Nanobody variants against a DUF541 protein from Nocardioides

The target is a DUF541 domain-containing protein from the bacterium Nocardioides, and the chain used here may be a single domain of it. Its sequence is: MRTITVVGHGSTRVVPDTAALRVGAAHQGTSLAEALAGASSAGEAVVAVARRHVDAANVSSRDLSVWPAHDHGGRPAGFQARHGYTILCPDLALAGKIVTELATEVGDRLQVDGVTLEVADTAAAEVGAREAAYADALARASHLAALAGVRLGEVRAVVEGGAAGPMTGGPEALARRDVSFEPGQSTLSQTLTVTWSVT

The site spans the side of a helix, the neighboring strands and nearby loops, so it offers both hydrophobic and polar surface. The binder is a 120-residue nanobody (VHH), which starts as: EVQLVESGGGVVQPGGSLRLSCAASGFWFFLFAMSWVRQAPGKGPEWVSSITLLGKTTYYADSVKGRFTISRDNSKNTLYLQMNSLRPEDTALYYCAKENQYQGGRYDKSSQGTLVTVSS

Predicted starting complex, target first:
Amino acid sequence: MRTITVVGHGSTRVVPDTAALRVGAAHQGTSLAEALAGASSAGEAVVAVARRHVDAANVSSRDLSVWPAHDHGGRPAGFQARHGYTILCPDLALAGKIVTELATEVGDRLQVDGVTLEVADTAAAEVGAREAAYADALARASHLAALAGVRLGEVRAVVEGGAAGPMTGGPEALARRDVSFEPGQSTLSQTLTVTWSVT
Amino acid sequence: EVQLVESGGGVVQPGGSLRLSCAASGFWFFLFAMSWVRQAPGKGPEWVSSITLLGKTTYYADSVKGRFTISRDNSKNTLYLQMNSLRPEDTALYYCAKENQYQGGRYDKSSQGTLVTVSS
């Protein structure tokens, strides 16, 4: 037995700084053409609201869907069209204002798929998690070497595992009547598999 | 966590009235359409009424039109159902539900329900 191999685990605390608002603009019409036109019109309102607060780069169209609609009694009611959008709000304080303005100005044609709190740039946190993972691997290997009565030598291999993304807080974290966002703490995790020679 | 808690059920004579309330928490109530659904003993769920996020449009099952009124107060995160001219066939467990945004009759979350009994 000429090597010790361990898996080191590291993590970095991150605080979400961006709200990802996933919304839709929908319209029900008696024809496909009417439904699509109405959804397009509602979508223009979504973009107009968003663009008052965020740069164009932070507003993206996602999907456009159309399907047969039914009333609540299950009878055919024409067609519904929906145009999906993602709005990235890098200022959490403004995100609530955007949501409120969308509800008011887009009105009943607004659909909300969800709001997630995200970390826009994970590069520094990834470095920290990798450093912690290597330190953990070294501590584990050192302990194993001591138990086995050997000494750690040179590093023979380092294999980077996948990084697990930070967990974000959802709308459920906001139990207030006013729309507000309180970022929780998220963890970015990394693993490293490290092999040392032993003597 | 999304929570819906209803109240206002009870026993009432035919022709009587009840007002159900549904208190919402854990989500932004004013962004979602809401429904009332009922389930009579031994039967499947029956959609009763729906209301859009701003309350501008309301919908009713044929069996309750003209007798029931759905409303909402977004400042209080509360959904209401005013039930008038109650009949024995309105006897059911009534619950409120957060609508699926794409298709009526599907729900993302429902309350436990409050029993309404209409009997002599």
């Amino acid at each position: 037995m000429r090597t010790i191999t361990v898996v080191g685990h590291g993590s970095t605390r991150v605080v979400p700084d961006t709200a990802a608002l996933r919304v839709g603009a929908a319209h029900q019409g008696t024809s496909l053409a009417e439904a699509l036109a109405g959804a397009s019109s509602a979508g223009e309102a979504v973009v107009a609201v968003a663009r008052r607060h965020v740069d164009a780069a932070n507003v993206s169209s996602r999907d456009l869907s159309v399907w047969p609609a039914h009333d609540h009694g299950g009878r055919p009611a024409g067609f519904q069209a929906r145009h999906g959008y993602t709005i990235l709000c890098p200022d959490l304080a403004l995100a609530g204002k955007i949501v409120t303005e969308l509800a008011t100005e887009v009105g009943d044609r607004l659909q909300v798929d969800g709001v997630t709190l995200e970390v826009a740039d994970t590069a520094a946190a990834e470095v920290g998690a990798r450093e912690a993972a290597y330190a953990d691997a070294l501590a584990r290997a050192s302990h194993l070497a001591a138990l086995a009565g050997v000494r750690l030598g040179e590093v023979r291999a380092v294999v980077e595992g996948g990084a697990a993304g930070p967990m974000t807080g959802g709308p459920e974290a906001l139990a207030r009547r006013d729309v507000s966002f309180e970022p929780g703490q998220s963890t970015l995790s990394q693993t490293l598999t490290v092999t040392w020679s032993v003597t | 966590e999304v929570q819906l808690v209803e109240s206002g059920g009870g026993v009432v004579q035919p022709g009587g009235s009840l007002r159900l309330s549904c208190a919402a928490s854990g989500f932004w109530f004013f962004l979602f359409a809401m429904s009332w659904v009922r389930q009579a003993p031994g039967k499947g769920p029956e959609w009763v009424s729906s209301i859009t996020l701003l309350g501008k449009t309301t919908y009713y099952a044929d069996s309750v039109k003209g007798r029931f009124t759905i409303s909402r107060d977004n400042s209080k995160n509360t959904l209401y159902l005013q039930m008038n001219s109650l009949r024995p066939e309105d006897t059911a467990l009534y619950y409120c539900a957060k609508e699926n945004q794409y298709q009526g009759g599907r729900y993302d979350k429902s309350s436990q329900g409050t029993l309404v009994t209409v009997s002599s």

All structures and binding effects here are computed rather than measured, with variants compared by how a model scores their interface. Residues are numbered sequentially along each chain, not by an antibody scheme.

In the starting model, the binder's Trp28, Phe30 and Leu31 cover a largely hydrophobic patch that includes target Val99, Ala103, Val112 and Val115. Binder residues 52 to 54, in the second binding loop (CDR2), meet target Gly107 and Asp108. Target His72 lies among the binder's Trp47, Ser50, Tyr59 and Glu99, while Gln101 and Tyr102 of CDR3 reach the target strand running from Gln111 to Asp113. This is the initial working design, and each round is made from, and compared with, the best design up to that point.

Round 1 tests T57F, which is predicted to be harmful. Binder Thr57, at the end of CDR2, only grazes target Asp108. With phenylalanine there, the model cannot place the nanobody reliably. A large ring may be a poor neighbor for the acidic loop, but so slight an original contact explains little. Thr57 stays.

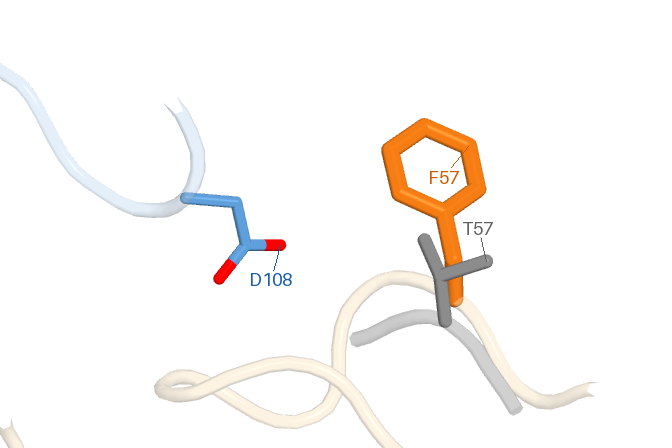
T57F beside target Asp108, with the old side chain in gray, the new one in orange and target residues in blue. Throughout, dashed lines are the polar contacts of just the one model drawn; the text goes by what most predictions agree on, which may be fewer bonds.

In round 2, L54G+Y102F is inferior by the score. Binder Leu54 rests against target Gly107 and makes a backbone hydrogen bond to Asp108, while binder Tyr102 lies against target Arg82 and hydrogen-bonds to Asp113. The variant has no dependable pose. Glycine may loosen CDR2, and phenylalanine lacks the hydroxyl that suits an aspartate partner, but the effects cannot be separated. Neither mutation is kept.

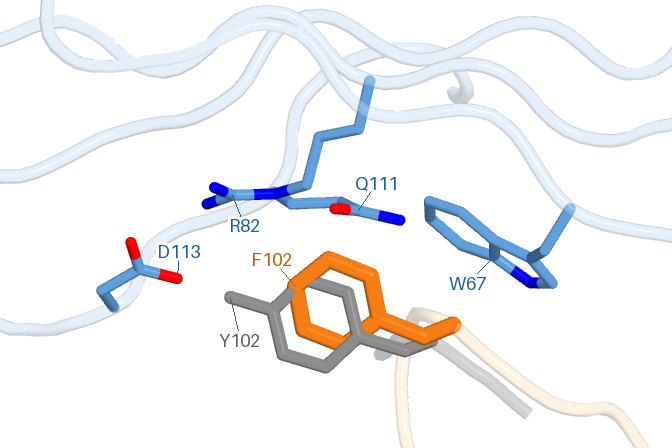
Y102F with target Trp67, Arg82, Gln111 and Asp113.

Round 3 brings G104I, and it is computed to be favorable. Gly104, in the binder's CDR3, hardly reaches target His72, whereas isoleucine packs against it. The added side chain probably covers more of a histidine that the nanobody already partly surrounds. G104I enters the working design.

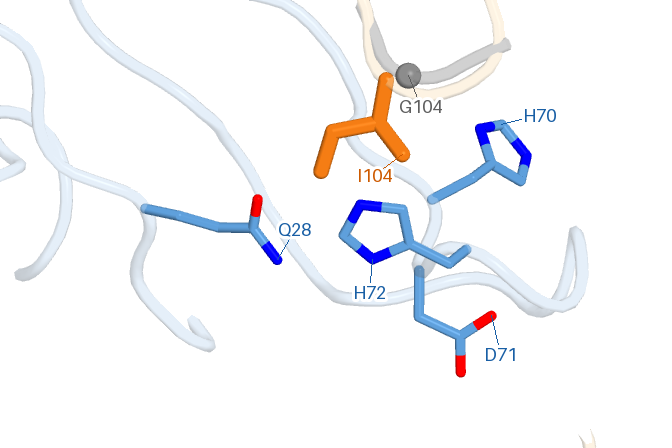
G104I with target Gln28, His70, Asp71 and His72.

E99G, in round 4, is predicted to be deleterious. Binder Glu99, at the base of CDR3, hydrogen-bonds to target His72, a natural pairing of a carboxylate with an imidazole ring. Glycine has no side chain to offer, and the variant's placement is uncertain. Loss of that bond is a plausible cause, and Glu99 is retained.

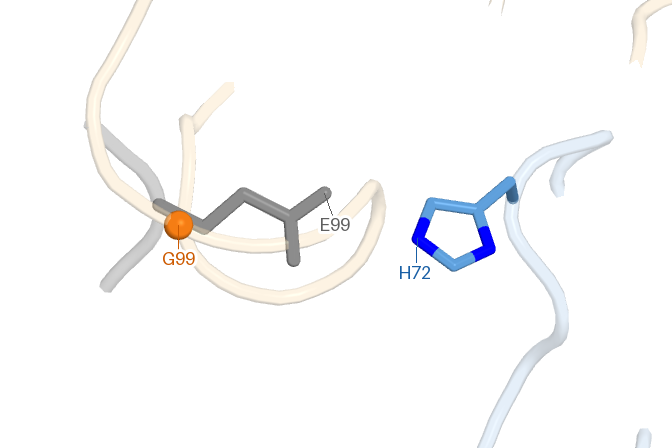
E99G and target His72, with the variant laid onto the earlier design's pose.

Round 5 tries Q101S, which is computed to be unfavorable. Binder Gln101 lies along target Gln111 and Val112, making a backbone hydrogen bond to the former and bonding to the main chain of the latter. No trustworthy pose emerges with serine. It is polar too, but probably too short to pack and bond along the strand as glutamine does. The working design keeps Gln101.

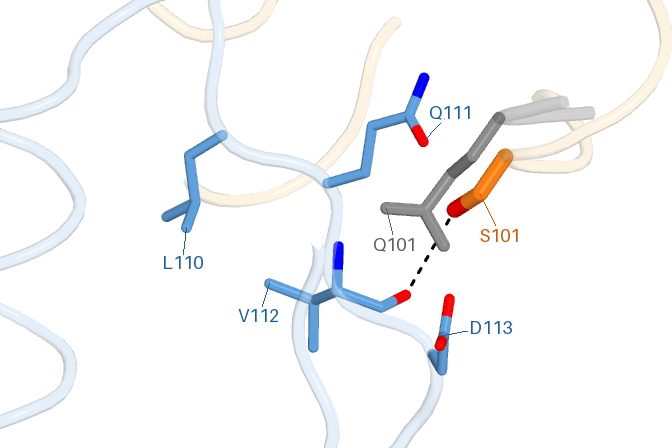
Q101S beside target Leu110, Gln111, Val112 and Asp113.

The pair G26N+L31A, in round 6, is predicted to be harmful. Both positions are in the binder's CDR1. Gly26 has no steady partner, and asparagine merely brushes target Asp178 and Val179. Leu31 touches target Val99 and Val112, but alanine reaches only Val112. Elsewhere, binder Trp28 gains packing along the target helix, while Phe30 loses target Val179 and Tyr102 loses target Gln111. Alanine may underfill the hydrophobic patch, although this round does not isolate it. The pair is dropped.

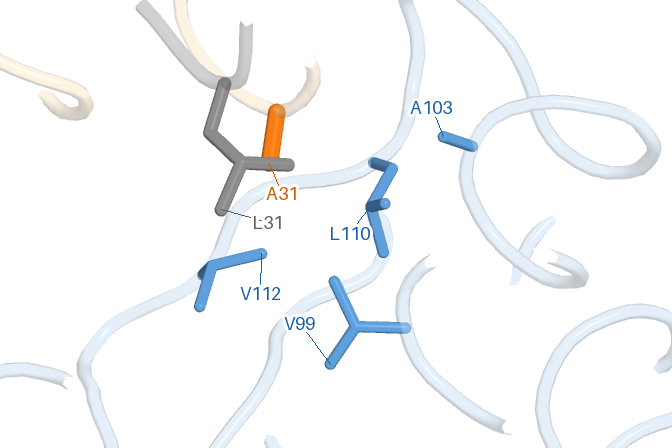
L31A with target Val99, Ala103, Leu110 and Val112.

Round 7 makes L53Y, and the variant is far inferior by the score. Binder Leu53 nestles against target Gly107 and Asp108, and with tyrosine the model finds no convincing arrangement. Packing against a glycine means approaching the main chain closely, which may leave no room for a long, rigid aromatic side chain. Leu53 remains.

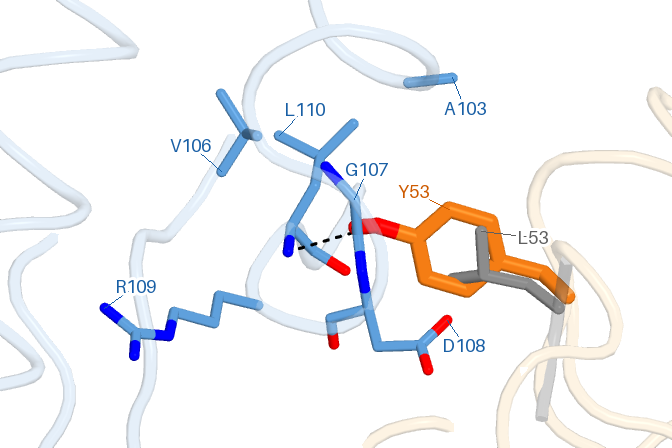
L53Y with target Ala103 and the stretch from Val106 to Leu110.

In round 8, T52K is predicted to be neutral. Binder Thr52 both packs against target Asp108 and hydrogen-bonds to it. Lysine keeps the packing without the bond, and neighboring Leu53 loses touch with target Gly107. A positive charge near the aspartate might offset these losses, though no salt bridge is seen. With nothing gained, the working design keeps threonine.

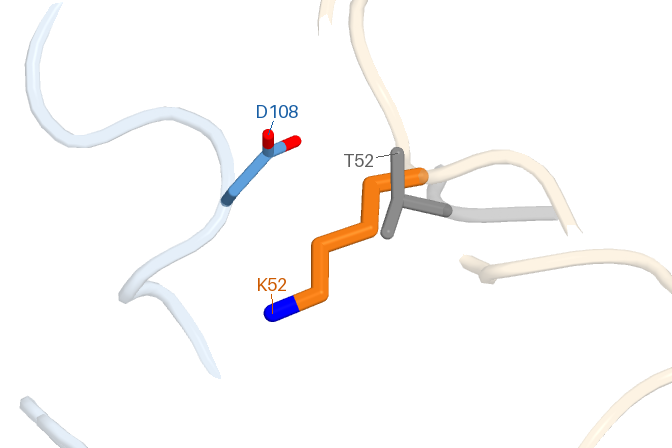
T52K beside target Asp108.

Round 9 combines L31V+I104T, and the result is predicted to be beneficial. Binder Val31 keeps the contact with target Val112 but, in this model, not leucine's contact with Val99. Binder Trp28 and Phe30 gain packing on that Val99, and Trp28 on Val112 as well, while they release target Phe181 and Val179, respectively. Binder Thr104 still lies against target His72, and adds packing on Asp71 and a hydrogen bond to the backbone of His70. Threonine is branched like isoleucine but carries a hydroxyl, which seems to suit this polar stretch. Either mutation could account for the gain, and both are carried forward.

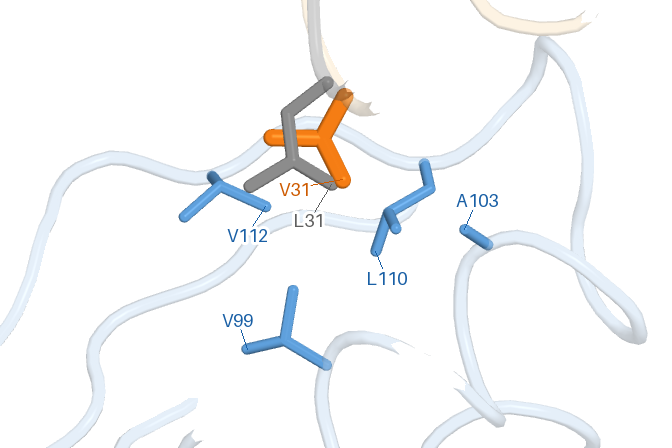
L31V with target Val99, Ala103, Leu110 and Val112.

F32I+L53I, in round 10, is computed to be unfavorable. Binder Phe32 lightly touches target Val112, and its replacement makes no lasting contact. Binder Ile53 keeps leucine's packing on target Ala103 and Gly107, but meets Asp108 through a backbone hydrogen bond in place of packing. Binder Tyr102 also loses target Gln111. These modest changes do not show which mutation is responsible, and both are set aside.

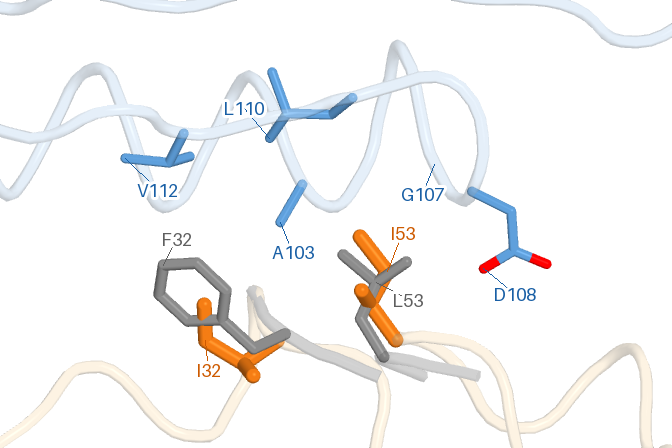
F32I+L53I with target Ala103, Gly107, Asp108, Leu110 and Val112.

Round 11 tests T52V, which is predicted to be deleterious. Valine has nearly the shape of threonine, with a methyl in place of the hydroxyl. It still packs against target Asp108 but cannot hydrogen-bond through its side chain, and binder Tyr59 loses contact with target His72. Lysine also lacks the bond yet is tolerated, so the likelier lesson is that Asp108 prefers a polar or positive neighbor here to a purely hydrophobic one. Thr52 stays.

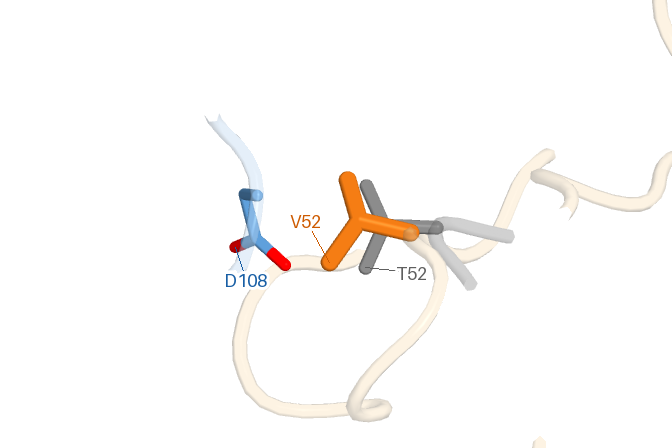
T52V beside target Asp108.

In round 12, G26R is predicted to be harmless, though no improvement. Binder Gly26 now just skims target Ala173, and arginine finds no stable partner. The position appears to lie at the rim of the interface, where even a long, charged side chain makes little difference. The mutation is not adopted.

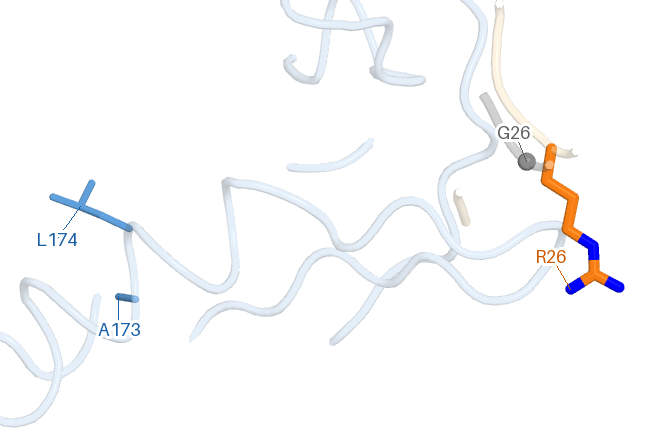
G26R with target Ala173 and Leu174.

W28Y, in round 13, is computed to be strongly unfavorable. In the working design, binder Trp28 sits among target Leu21, Val99, Val112, Val115 and Leu174. Tyrosine loses all of these and lies against Phe181 instead. The broad indole ring seems to fill the hydrophobic surface between helix and strands in a way that a smaller ring with a polar tip cannot. Trp28 is kept.

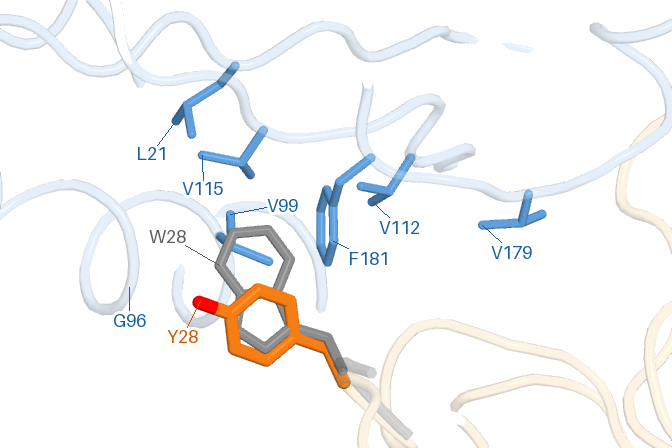
W28Y with target Leu21, Gly96, Val99, Val112, Val115, Val179 and Phe181.

Round 14 makes L54T, and the variant is far superior by the score. By this stage, binder Leu54 has only glancing contact with target Ala103, Gly107 and Asp108. Threonine packs against Gly107 and Asp108, and hydrogen-bonds to Asp108 through both backbone and side chain. A compact residue with a hydroxyl probably lets CDR2 settle against the loop while giving the aspartate a donor. Binder Tyr102 loses its packing on target Gln111, apparently an affordable loss. L54T joins the working design.

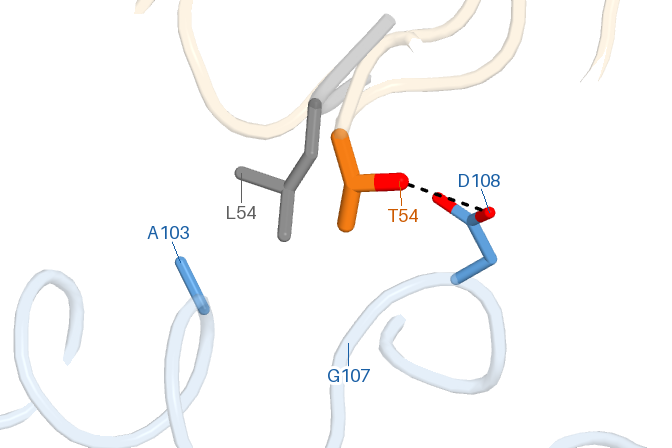
L54T with target Ala103, Gly107 and Asp108.

In round 15, E99S is predicted to be harmful. Serine loses the binder's Glu99 hydrogen bond to target His72 and finds no steady substitute, and the nanobody shifts on the target. Binder Gln101 gives up its bonds to target Gln111 and Val112 and moves to Asp108, while binder Tyr102 picks up target Gln28. This suggests that Glu99 also helps hold CDR3 in position along the strand. The mutation is discarded.

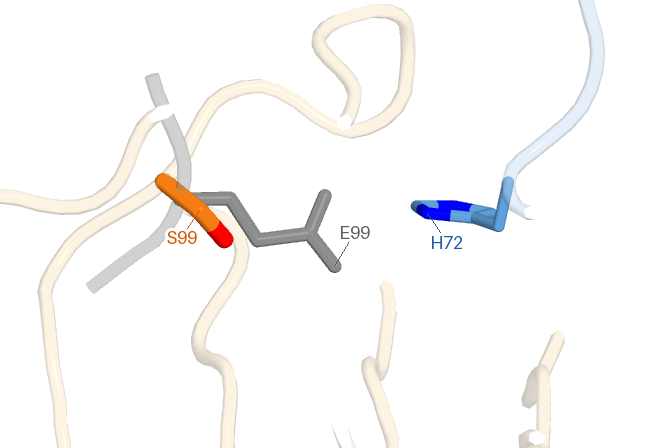
E99S beside target His72.

Round 16 tries E99Q, which is inferior by the score. Glutamine matches glutamate in length but is uncharged, and it makes only faint contact with target His72. Binder Gln101 loses packing on target Val112, and binder Thr104 loses its hold on target His70 and Asp71. Since glycine, serine and glutamine all fall short, the position seems to need the carboxylate itself, not simply reach or polarity. Glu99 stays.

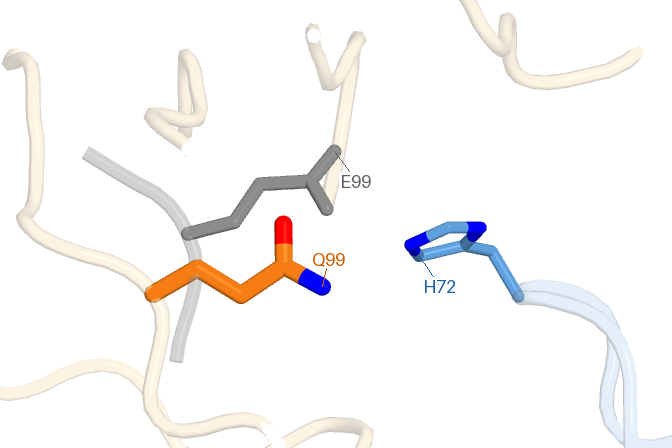
E99Q beside target His72.

The best design overall is the one from round 14, which differs from the start by L31V+L54T+G104T. It is far superior to the start by the score, and its interface is predicted with confidence. Its sequence is: EVQLVESGGGVVQPGGSLRLSCAASGFWFFVFAMSWVRQAPGKGPEWVSSITLTGKTTYYADSVKGRFTISRDNSKNTLYLQMNSLRPEDTALYYCAKENQYQTGRYDKSSQGTLVTVSS

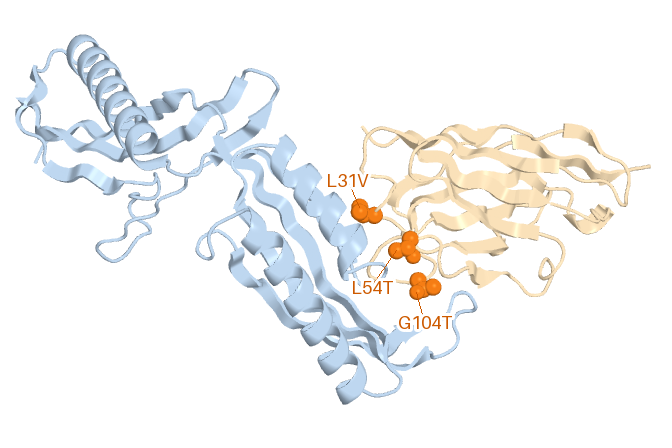
The whole final complex, with the target in pale blue, the binder in pale orange and the side chains changed by L31V+L54T+G104T as orange spheres.

On the target's hydrophobic patch around Val99, Val112 and Val115, the predictions favor tryptophan at binder position 28, where tyrosine is a very poor substitute. Phe30, Val31 and Phe32 complete the binder's cover in the final model, although positions 31 and 32 are tested only in pairs of mutations and position 30 is never varied. At the target's Gly107 and Asp108, the predictions favor binder Leu53 flanked by small hydrogen-bond donors, Thr52 and Thr54, with lysine tolerated at 52.

For target His72, they favor a carboxylate at binder position 99, alongside Trp47, Ser50 and Tyr59, and a side chain at 104 that packs against the histidine, with threonine also bonding to the nearby backbone. Along the target strand from Gln111 to Asp113, the favored design keeps the polar reach of binder Gln101 and Tyr102. The binder changes they advise against are aromatic rings at 53 and 57, a purely hydrophobic residue at 52, a smaller ring at 28, shorter side chains at 99 and 101, and loss of the negative charge at 99.